The target is an ImmA/IrrE family metallo-endopeptidase from Coriobacteriales, possibly a single domain of it.

Target sequence: MDTHDYGVEVPPKSRMDLTKDAHAVHRLVGYKGDKPFPIVDFFEFVLPLLYDDFDSEIVSTSDLGDKFGETYPDRHLIRLREEVYDGAVDGDPFSRMTIAHEVGHLLEHEGVPRALARNAASKSIPAYKSSEWQANAFAGALLMPASKILDLTPDEVSESFQVTKTAARTQCAAIAKGEKWCRALRL

Starting nanobody, numbered sequentially along the chain: EVQLVESGGGVVQPGGSLRLSCAASGSITSNNTVAWYRQAPGKQRELVALIFPDDLTVSADSVKGRFTISRVNAKDTVYLQMNSLRPEDTALYYCYMLKRNAGSRREYWGQGTLVTVSS

Co-folded model of the target and the binder:
Amino acid sequence: MDTHDYGVEVPPKSRMDLTKDAHAVHRLVGYKGDKPFPIVDFFEFVLPLLYDDFDSEIVSTSDLGDKFGETYPDRHLIRLREEVYDGAVDGDPFSRMTIAHEVGHLLEHEGVPRALARNAASKSIPAYKSSEWQANAFAGALLMPASKILDLTPDEVSESFQVTKTAARTQCAAIAKGEKWCRALRL
Amino acid sequence: EVQLVESGGGVVQPGGSLRLSCAASGSITSNNTVAWYRQAPGKQRELVALIFPDDLTVSADSVKGRFTISRVNAKDTVYLQMNSLRPEDTALYYCYMLKRNAGSRREYWGQGTLVTVSS
């Protein structure tokens, strides 16, 4: 039932922190939230601008085991299954979310001290210190601009921004809890 | 077949301006990401600016505020307006376009146009 992968322990970040980071990316590319975020072009062209040594690998399923993507933040490397890359090119919501998740790891998890080693019980890591939760929260904020979705249903968000219905529900619920600061954030 | 032809390079003094043009055969720049890259002698090629199909643009920090990329779809041409030029902008400038669909990727490069900024 619980499909959460808590990943490793990282320095704490709130959803507001991660939303501000996602909005900085929106400002960088001039994204106004009137159409789906151009995640594939961002991945291929903008990340190399942000990191001189950025590299990406599109690999077979056998090279990633059961993962759809993998990020090495300190190497500035993102690896993706071929089907994820191709799916995102075709507009597939799951694939788009997967790439955004890996971008989240790249942008948020560089230089994480090894002293924050993964706890033996993954449930002992609070969400705001979980690498996987942080990457998911960043991905949601990147693809689903907080100020543009406040008055939309999850189905409308899923359709308008080409994201999964599950991701849309999660983002809408989180935004509803933080409505005042979401409205105050300028895009 | 798509061919990209750059023009507009030349010699200019620091503080000057140039406008580079990238003309494409085949009327396809409006549907694809188009970029300008540059390569200075002894250095690796670097992205300068790009324009997305929906006309969003991104520029490298070293040129932000000085260079502007734009597109005129009726002419199937992308421009790079370069203002406040500096000696470190001296390079061979390449137009680049990526055309991709699921399962296929094709890159197109122009021949390059030389920009020299000298005092």
């Amino acid at each position: 039932m619980d499909t959460h992968d808590y990943g490793v322990e990282v320095p704490p970040k709130s959803r507001m922190d991660l939303t501000k980071d996602a909005h900085a990316v929106h400002r960088l590319v001039g994204y106004k939230g009137d159409k789906p975020f151009p995640i594939v072009d961002f991945f291929e062209f903008v990340l190399p601008l942000l990191y001189d040594d950025f590299d990406s690998e599109i690999v077979s399923t056998s090279d990633l085991g059961d993962k759809f993507g993998e990020t090495y933040p300190d190497r500035h490397l993102i690896r993706l299954r071929e089907e994820v890359y191709d799916g995102a090119v075709d507009g597939d919501p799951f694939s788009r979310m997967t790439i955004a998740h890996e971008v989240g790891h790249l942008l948020e998890h560089e230089g994480v001290p090894r002293a924050l080693a993964r706890n033996a019980a993954s449930k002992s890591i609070p969400a705001y210190k979980s690498s996987e939760w942080q990457a998911n929260a960043f991905a949601g904020a990147l693809l689903m601009p907080a100020s543009k979705i406040l008055d939309l249903t999850p189905d409308e968000v899923s359709e308008s921004f080409q994201v999964t219905k599950t991701a849309a529900r999660t983002q809408c619920a989180a935004i509803a809890k933080g409505e005042k600061w979401c409205r105050a954030l300028r895009l | 077949e798509v061919q990209l032809v750059e023009s507009g390079g030349g010699v200019v003094q620091p503080g000057g301006s140039l406008r580079l043009s990238c003309a494409a055969s085949g009327s396809i720049t409006s549907n694809n990401t188009v970029a300008w890259y540059r390569q200075a002698p002894g250095k690796q090629r670097e992205l300068v600016a790009l324009i997305f199909p929906d006309d969003l643009t991104v520029s490298a920090d070293s040129v932000k505020g000085r260079f502007t990329i734009s597109r005129v779809n009726a002419k199937d041409t992308v421009y790079l307006q370069m203002n406040s030029l500096r000696p470190e902008d001296t390079a061979l400038y390449y137009c680049y376009m990526l055309k991709r669909n699921a399962g296929s990727r094709r890159e197109y490069w122009g021949q390059g146009t030389l920009v020299t900024v000298s005092s």

Nothing here is measured: the structures and outcomes alike come from computational prediction.

## Candidate 1: Thr33Val

Thr33Val, in the binder's CDR1, is predicted to enhance binding. The threonine hydrogen-bonds to target Asp41 and rests against target Phe45, both on one helix. Valine gives up the hydrogen bond but packs against both residues, while binder Phe52 gains a contact with target Val46. A methyl group probably suits the space beside the aromatic ring better than a hydroxyl does. This candidate becomes the parent sequence.

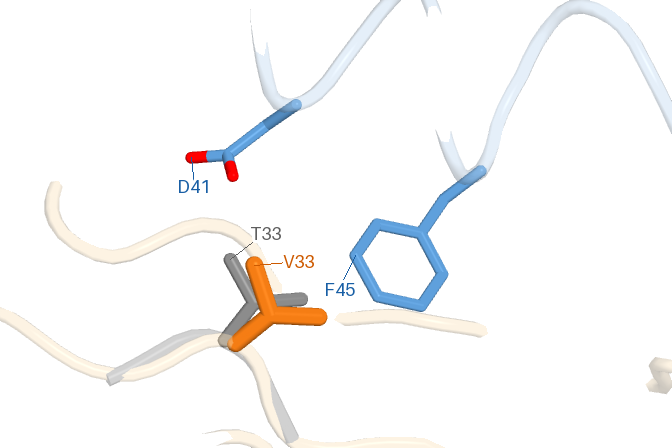
Thr33Val beside target Asp41 and Phe45, with the old side chain gray, the new one orange and target residues blue. Here and below, any dashes link polar atoms that lie close in one sampled model; the text follows the consensus of the predictions, so the two can differ.

## Candidate 2: Arg100Tyr

With Arg100Tyr in CDR3, predicted affinity falls far below that of the parent sequence. The arginine forms salt bridges with target Asp41 and Glu44 and lies against target Val89. Tyrosine has bulk but no positive charge to offer the two carboxylates, which may be why the model can no longer place the binder reliably.

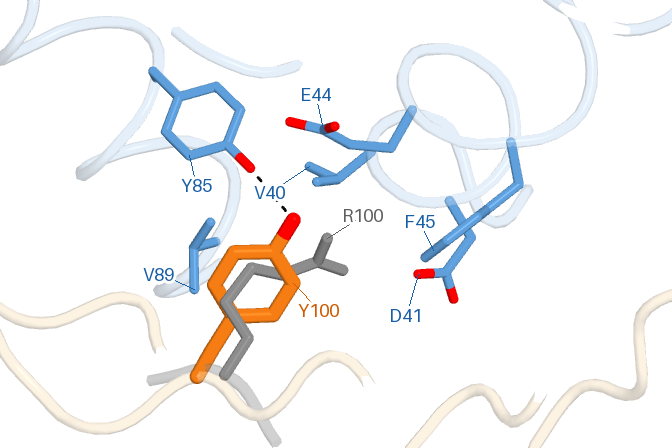
Arg100Tyr with target Val40, Asp41, Glu44, Phe45, Tyr85 and Val89.

## Candidate 3: Val33Pro

The Val33Pro variant is modelled as a worse binder than the parent sequence. Proline keeps the contact with target Phe45 but loses the one with Asp41. Its ring presumably fills the space less well and may also constrain the backbone, so valine stays.

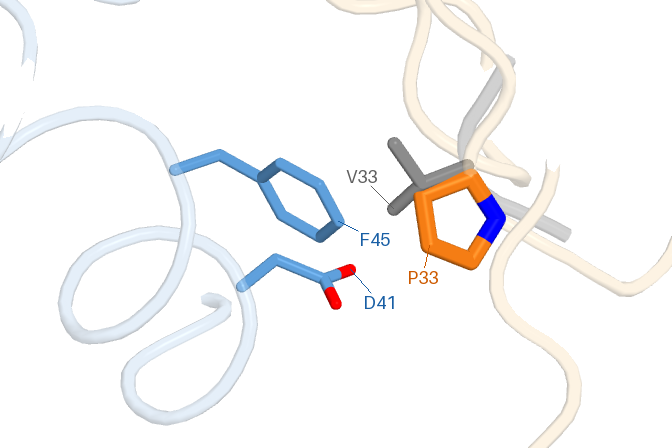
Val33Pro beside target Asp41 and Phe45.

## Candidate 4: Arg100Ser

Arg100Ser is predicted to reduce binding sharply. Serine is short and neutral, so it cannot replace the salt bridges to target Asp41 and Glu44, and no dependable binding geometry emerges. Since a small residue fails just as a bulky one does, the loss of arginine looks like the cause.

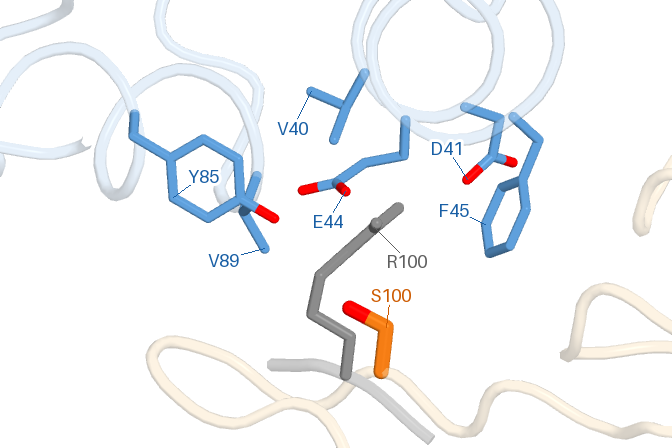
Arg100Ser with target Val40, Asp41, Glu44, Phe45, Tyr85 and Val89.

## Candidate 5: Gly103Val

For Gly103Val in CDR3, computed affinity declines from the parent sequence. The glycine only grazes target Asp86, and valine finds no lasting partner, although binder Val58 picks up target Val46. The contacts do not explain the decline; possibly a β-branched residue fits this loop's backbone poorly.

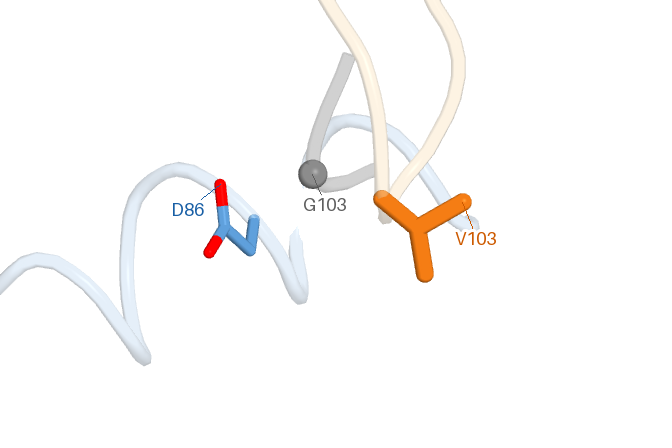
Gly103Val near target Asp86.

## Candidate 6: Arg100Glu

The Arg100Glu variant is expected to bind far worse than the parent sequence. The mutation reverses the charge that pairs with target Asp41 and Glu44, and the predicted arrangement becomes uncertain. Repulsion would add to the loss of the salt bridges, though the neutral replacements suggest that the loss alone is enough.

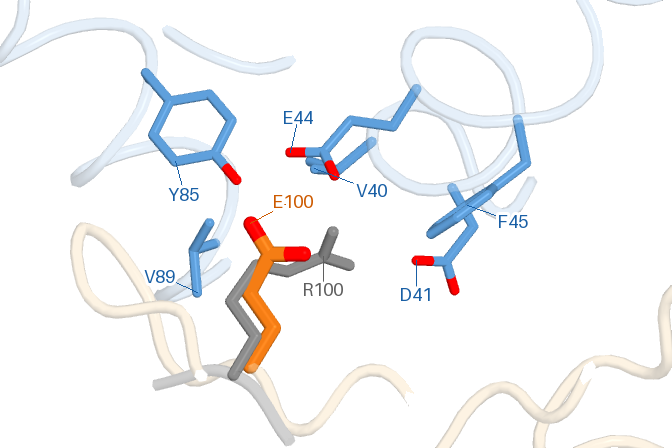
Arg100Glu, laid onto the parent's pose, with target Val40, Asp41, Glu44, Phe45, Tyr85 and Val89.

## Candidate 7: Ala102Ile

Ala102Ile, also in CDR3, is predicted to weaken binding greatly. The alanine lightly brushes target Asp86, Val89 and Asp90. Isoleucine packs against Asp90 alone, and binder Arg100 gains a hydrogen bond to target Tyr85. A large hydrophobic group against a carboxylate is probably a poor match, so the added contacts need not mean a better interface.

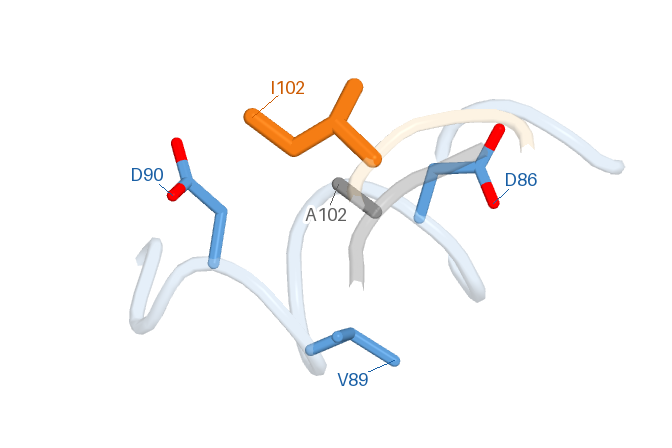
Ala102Ile beside target Asp86, Val89 and Asp90.

## Candidate 8: Arg105Ser

Arg105Ser brings a steep drop in predicted affinity from the parent sequence. This second CDR3 arginine forms its own salt bridge with target Glu44. Serine has neither the charge nor the reach, and the model finds no convincing way to dock the variant. Arg100 alone apparently cannot secure this acidic patch.

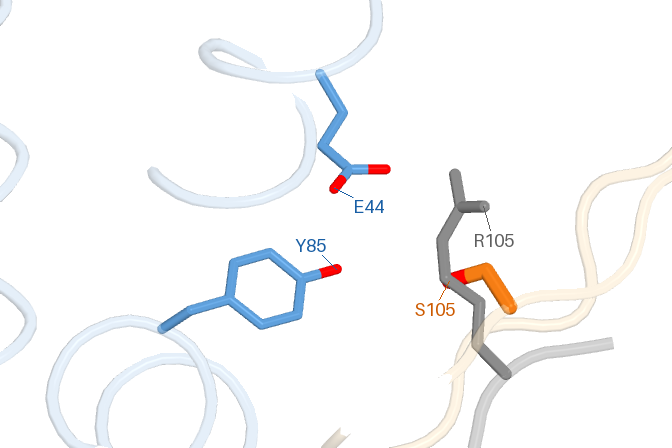
Arg105Ser with target Glu44 and Tyr85.

## Candidate 9: Leu56Ile

The Leu56Ile variant, changed in CDR2, is modelled as a much poorer binder than the parent sequence. Leucine packs against Tyr31 in a target loop, whereas isoleucine meets target Val29 and Gly30 instead. The two side chains are isomers, so the likely issue is shape: branching at the β-carbon seems to cost the contact with the tyrosine.

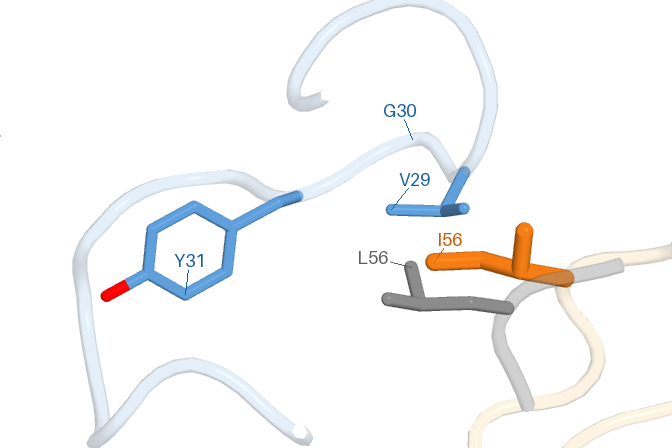
Leu56Ile beside target Val29, Gly30 and Tyr31.

## Candidate 10: Leu50Glu

Leu50Glu in CDR2 is predicted to reduce binding severely. The leucine joins binder Val33, Tyr96 and Leu98 in packing around target Phe45. With glutamate there, the binder has no trustworthy placement, probably because burying a carboxylate in this hydrophobic cluster is too costly.

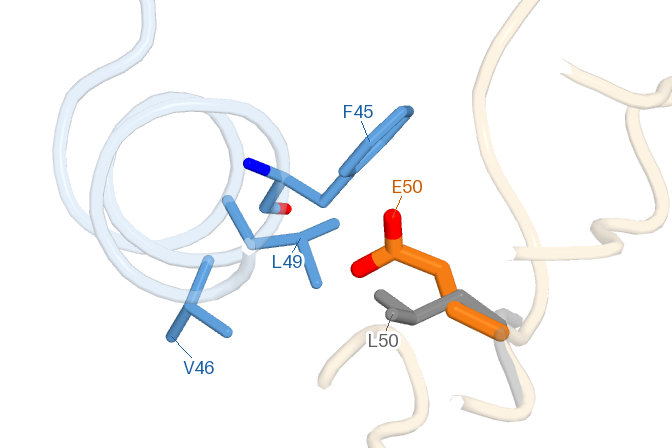
Leu50Glu with target Phe45, Val46 and Leu49.

## Candidate 11: Leu56Val

With Leu56Val, computed affinity lies far below that of the parent sequence. Like isoleucine, valine trades target Tyr31 for Val29 and Gly30. Binder Leu47 gains a contact with target Phe45 and binder Arg105 a hydrogen bond to target Tyr85, but these do not compensate. Both β-branched replacements thus point to the value of leucine's shape.

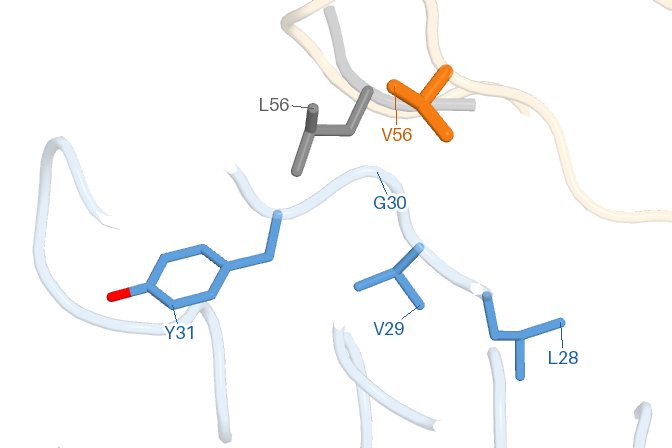
Leu56Val beside target Leu28, Val29, Gly30 and Tyr31.

## Candidate 12: Ser59Pro

The Ser59Pro variant is expected to be a far worse binder than the parent sequence. This serine at the end of CDR2 has only a glancing contact with target Leu49, yet the mutant yields no reliable complex. So small a contact cannot account for that. Proline may instead distort the strand that supports the loop.

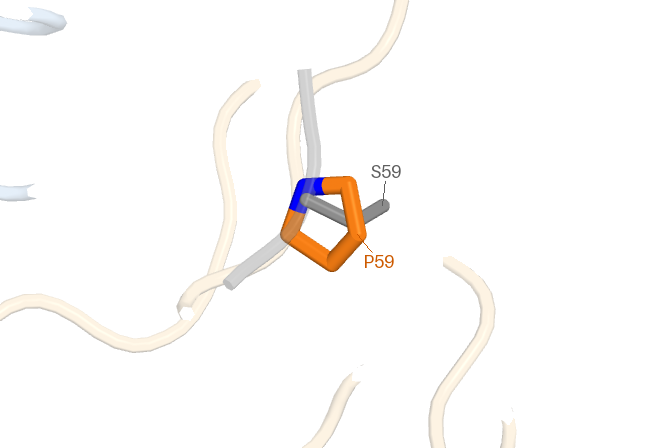
Ser59Pro, with no target residue close enough to draw.

## Candidate 13: Pro53Ser

Pro53Ser in CDR2 is predicted to strengthen binding. Proline hardly touches target Asp41, while serine hydrogen-bonds to it through both side chain and backbone. Neighboring binder Asp54 gains a backbone hydrogen bond to target Lys35 and packs on target Pro38. Two contacts lapse: binder Val33 with target Asp41, and binder Val58 with target Leu49. Removing proline frees an amide and adds a hydroxyl, which plausibly lets the loop engage this polar surface. The mutation joins Thr33Val in the parent sequence.

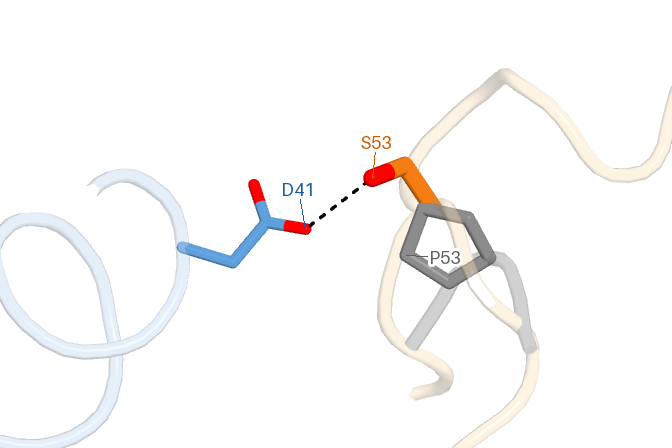
Pro53Ser beside target Asp41.

## Candidate 14: Asn101Thr

Asn101Thr leaves predicted affinity about level with the parent sequence. Both residues merely skim target Val89, so this CDR3 side chain seems to contribute little despite sitting next to Arg100. Asparagine is retained.

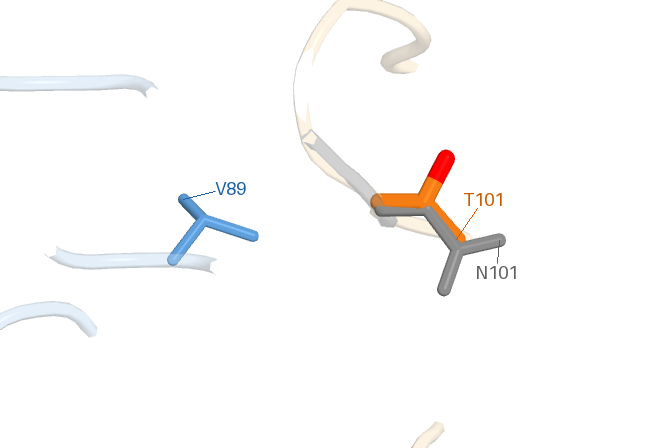
Asn101Thr near target Val89.

## Candidate 15: Arg100Ile

The Arg100Ile variant is modelled as binding far worse than the parent sequence. Here the arginine packs against target Val40 and Val89 as well as pairing with Asp41 and Glu44. Isoleucine could in principle mimic some of that packing, but the model cannot settle on a placement. Hydrophobic contact apparently is no substitute for the charge.

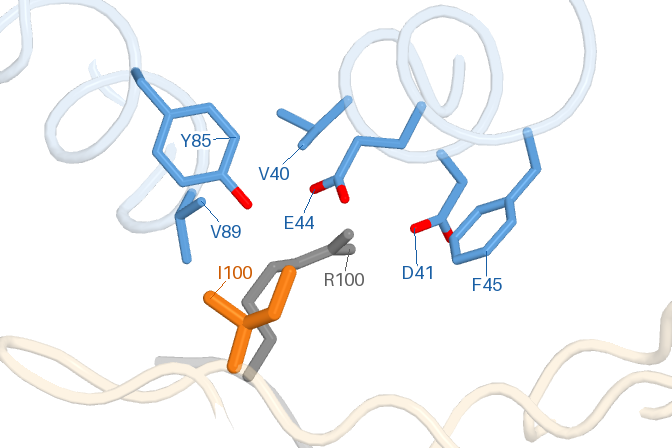
Arg100Ile, laid onto the parent's pose, with target Val40, Asp41, Glu44, Phe45, Tyr85 and Val89.

## Candidate 16: Arg105Tyr

Arg105Tyr is predicted to cut binding heavily. In the parent sequence, the arginine makes a salt bridge with target Glu44 and a hydrogen bond with target Tyr85. Tyrosine is large and can hydrogen-bond, yet its complex is as uncertain as the serine variant's. The missing positive charge is the simplest explanation for both.

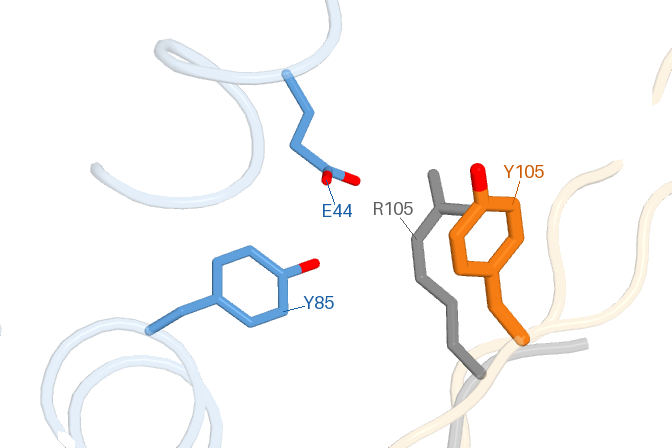
Arg105Tyr with target Glu44 and Tyr85.

## Candidate 17: Val58Ala

With Val58Ala in CDR2, predicted affinity improves on the parent sequence. Valine packs against target Val29, whereas alanine meets target Val46. Binder Ser53 gives up its hydrogen bonds to target Asp41, instead making a backbone hydrogen bond to Lys35 and packing on Pro38. Binder Asp54 loses its backbone bond to Lys35, and binder Val33 regains Asp41. The smaller side chain probably lets CDR2 settle differently, though no single contact clearly explains the gain. The mutation is carried forward.

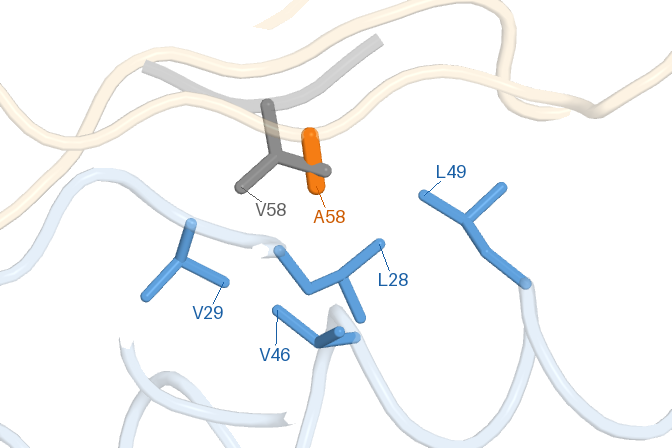
Val58Ala with target Leu28, Val29, Val46 and Leu49.

## Candidate 18: Gly103Lys

The Gly103Lys variant is expected to bind about as well as the parent sequence. Glycine's faint contact with target Asp86 goes, and lysine forms no persistent salt bridge or other contact. Its tolerance suggests that valine's trouble here is one of branching or hydrophobicity rather than size. Glycine stays.

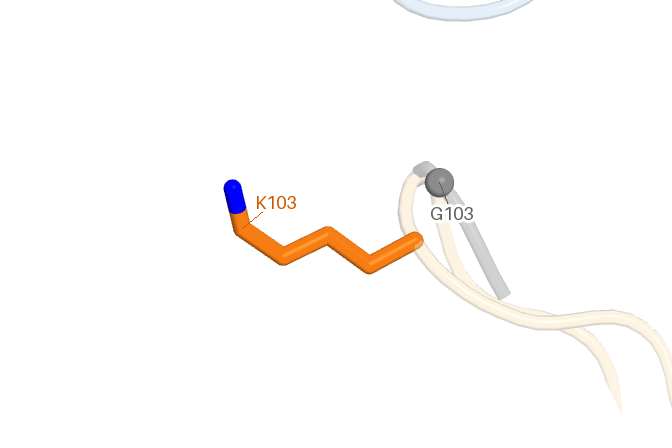
Gly103Lys, with no target residue close enough to draw.

## What the target wants

The best design is candidate 17, Thr33Val/Pro53Ser/Val58Ala, which has a confidently modelled interface and is predicted to bind far better than the starting nanobody.

Final sequence: EVQLVESGGGVVQPGGSLRLSCAASGSITSNNVVAWYRQAPGKQRELVALIFSDDLTASADSVKGRFTISRVNAKDTVYLQMNSLRPEDTALYYCYMLKRNAGSRREYWGQGTLVTVSS

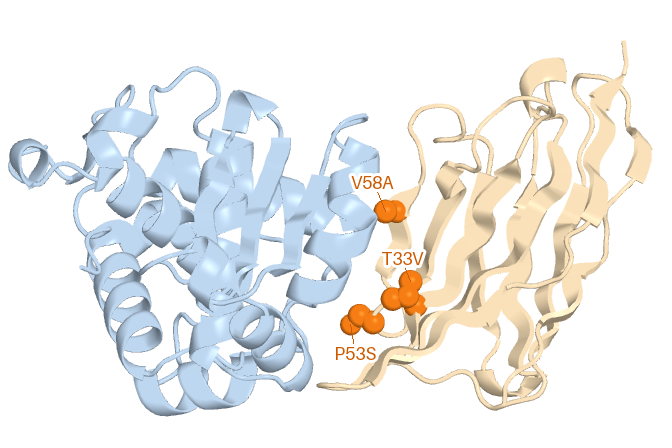
The final complex, with the target pale blue, the binder pale orange and the side chains that differ from the start as orange spheres.

The predictions favor arginine at binder positions 100 and 105. Arg100 pairs with target Asp41 and Glu44, Arg105 pairs with Glu44, and both hydrogen-bond to target Tyr85. Next to this acidic patch, they favor hydrophobic packing around target Phe45 by binder Val33, Leu50, Tyr96 and Leu98. Binder Phe52 and framework Leu47 extend that surface to target Val46 and Leu49, although of these packing positions only 33 and 50 are tested.

In CDR2, the preference is for serine at 53, hydrogen-bonding to target Lys35, leucine at 56, reaching target Tyr31, and a small alanine at 58, against target Val46. The predictions disfavor replacing either arginine, an acidic residue at 50, β-branched residues at 56, 102 or 103, and proline at 33, 53 or 59. Threonine at 101 and lysine at 103 are tolerated but bring no predicted gain.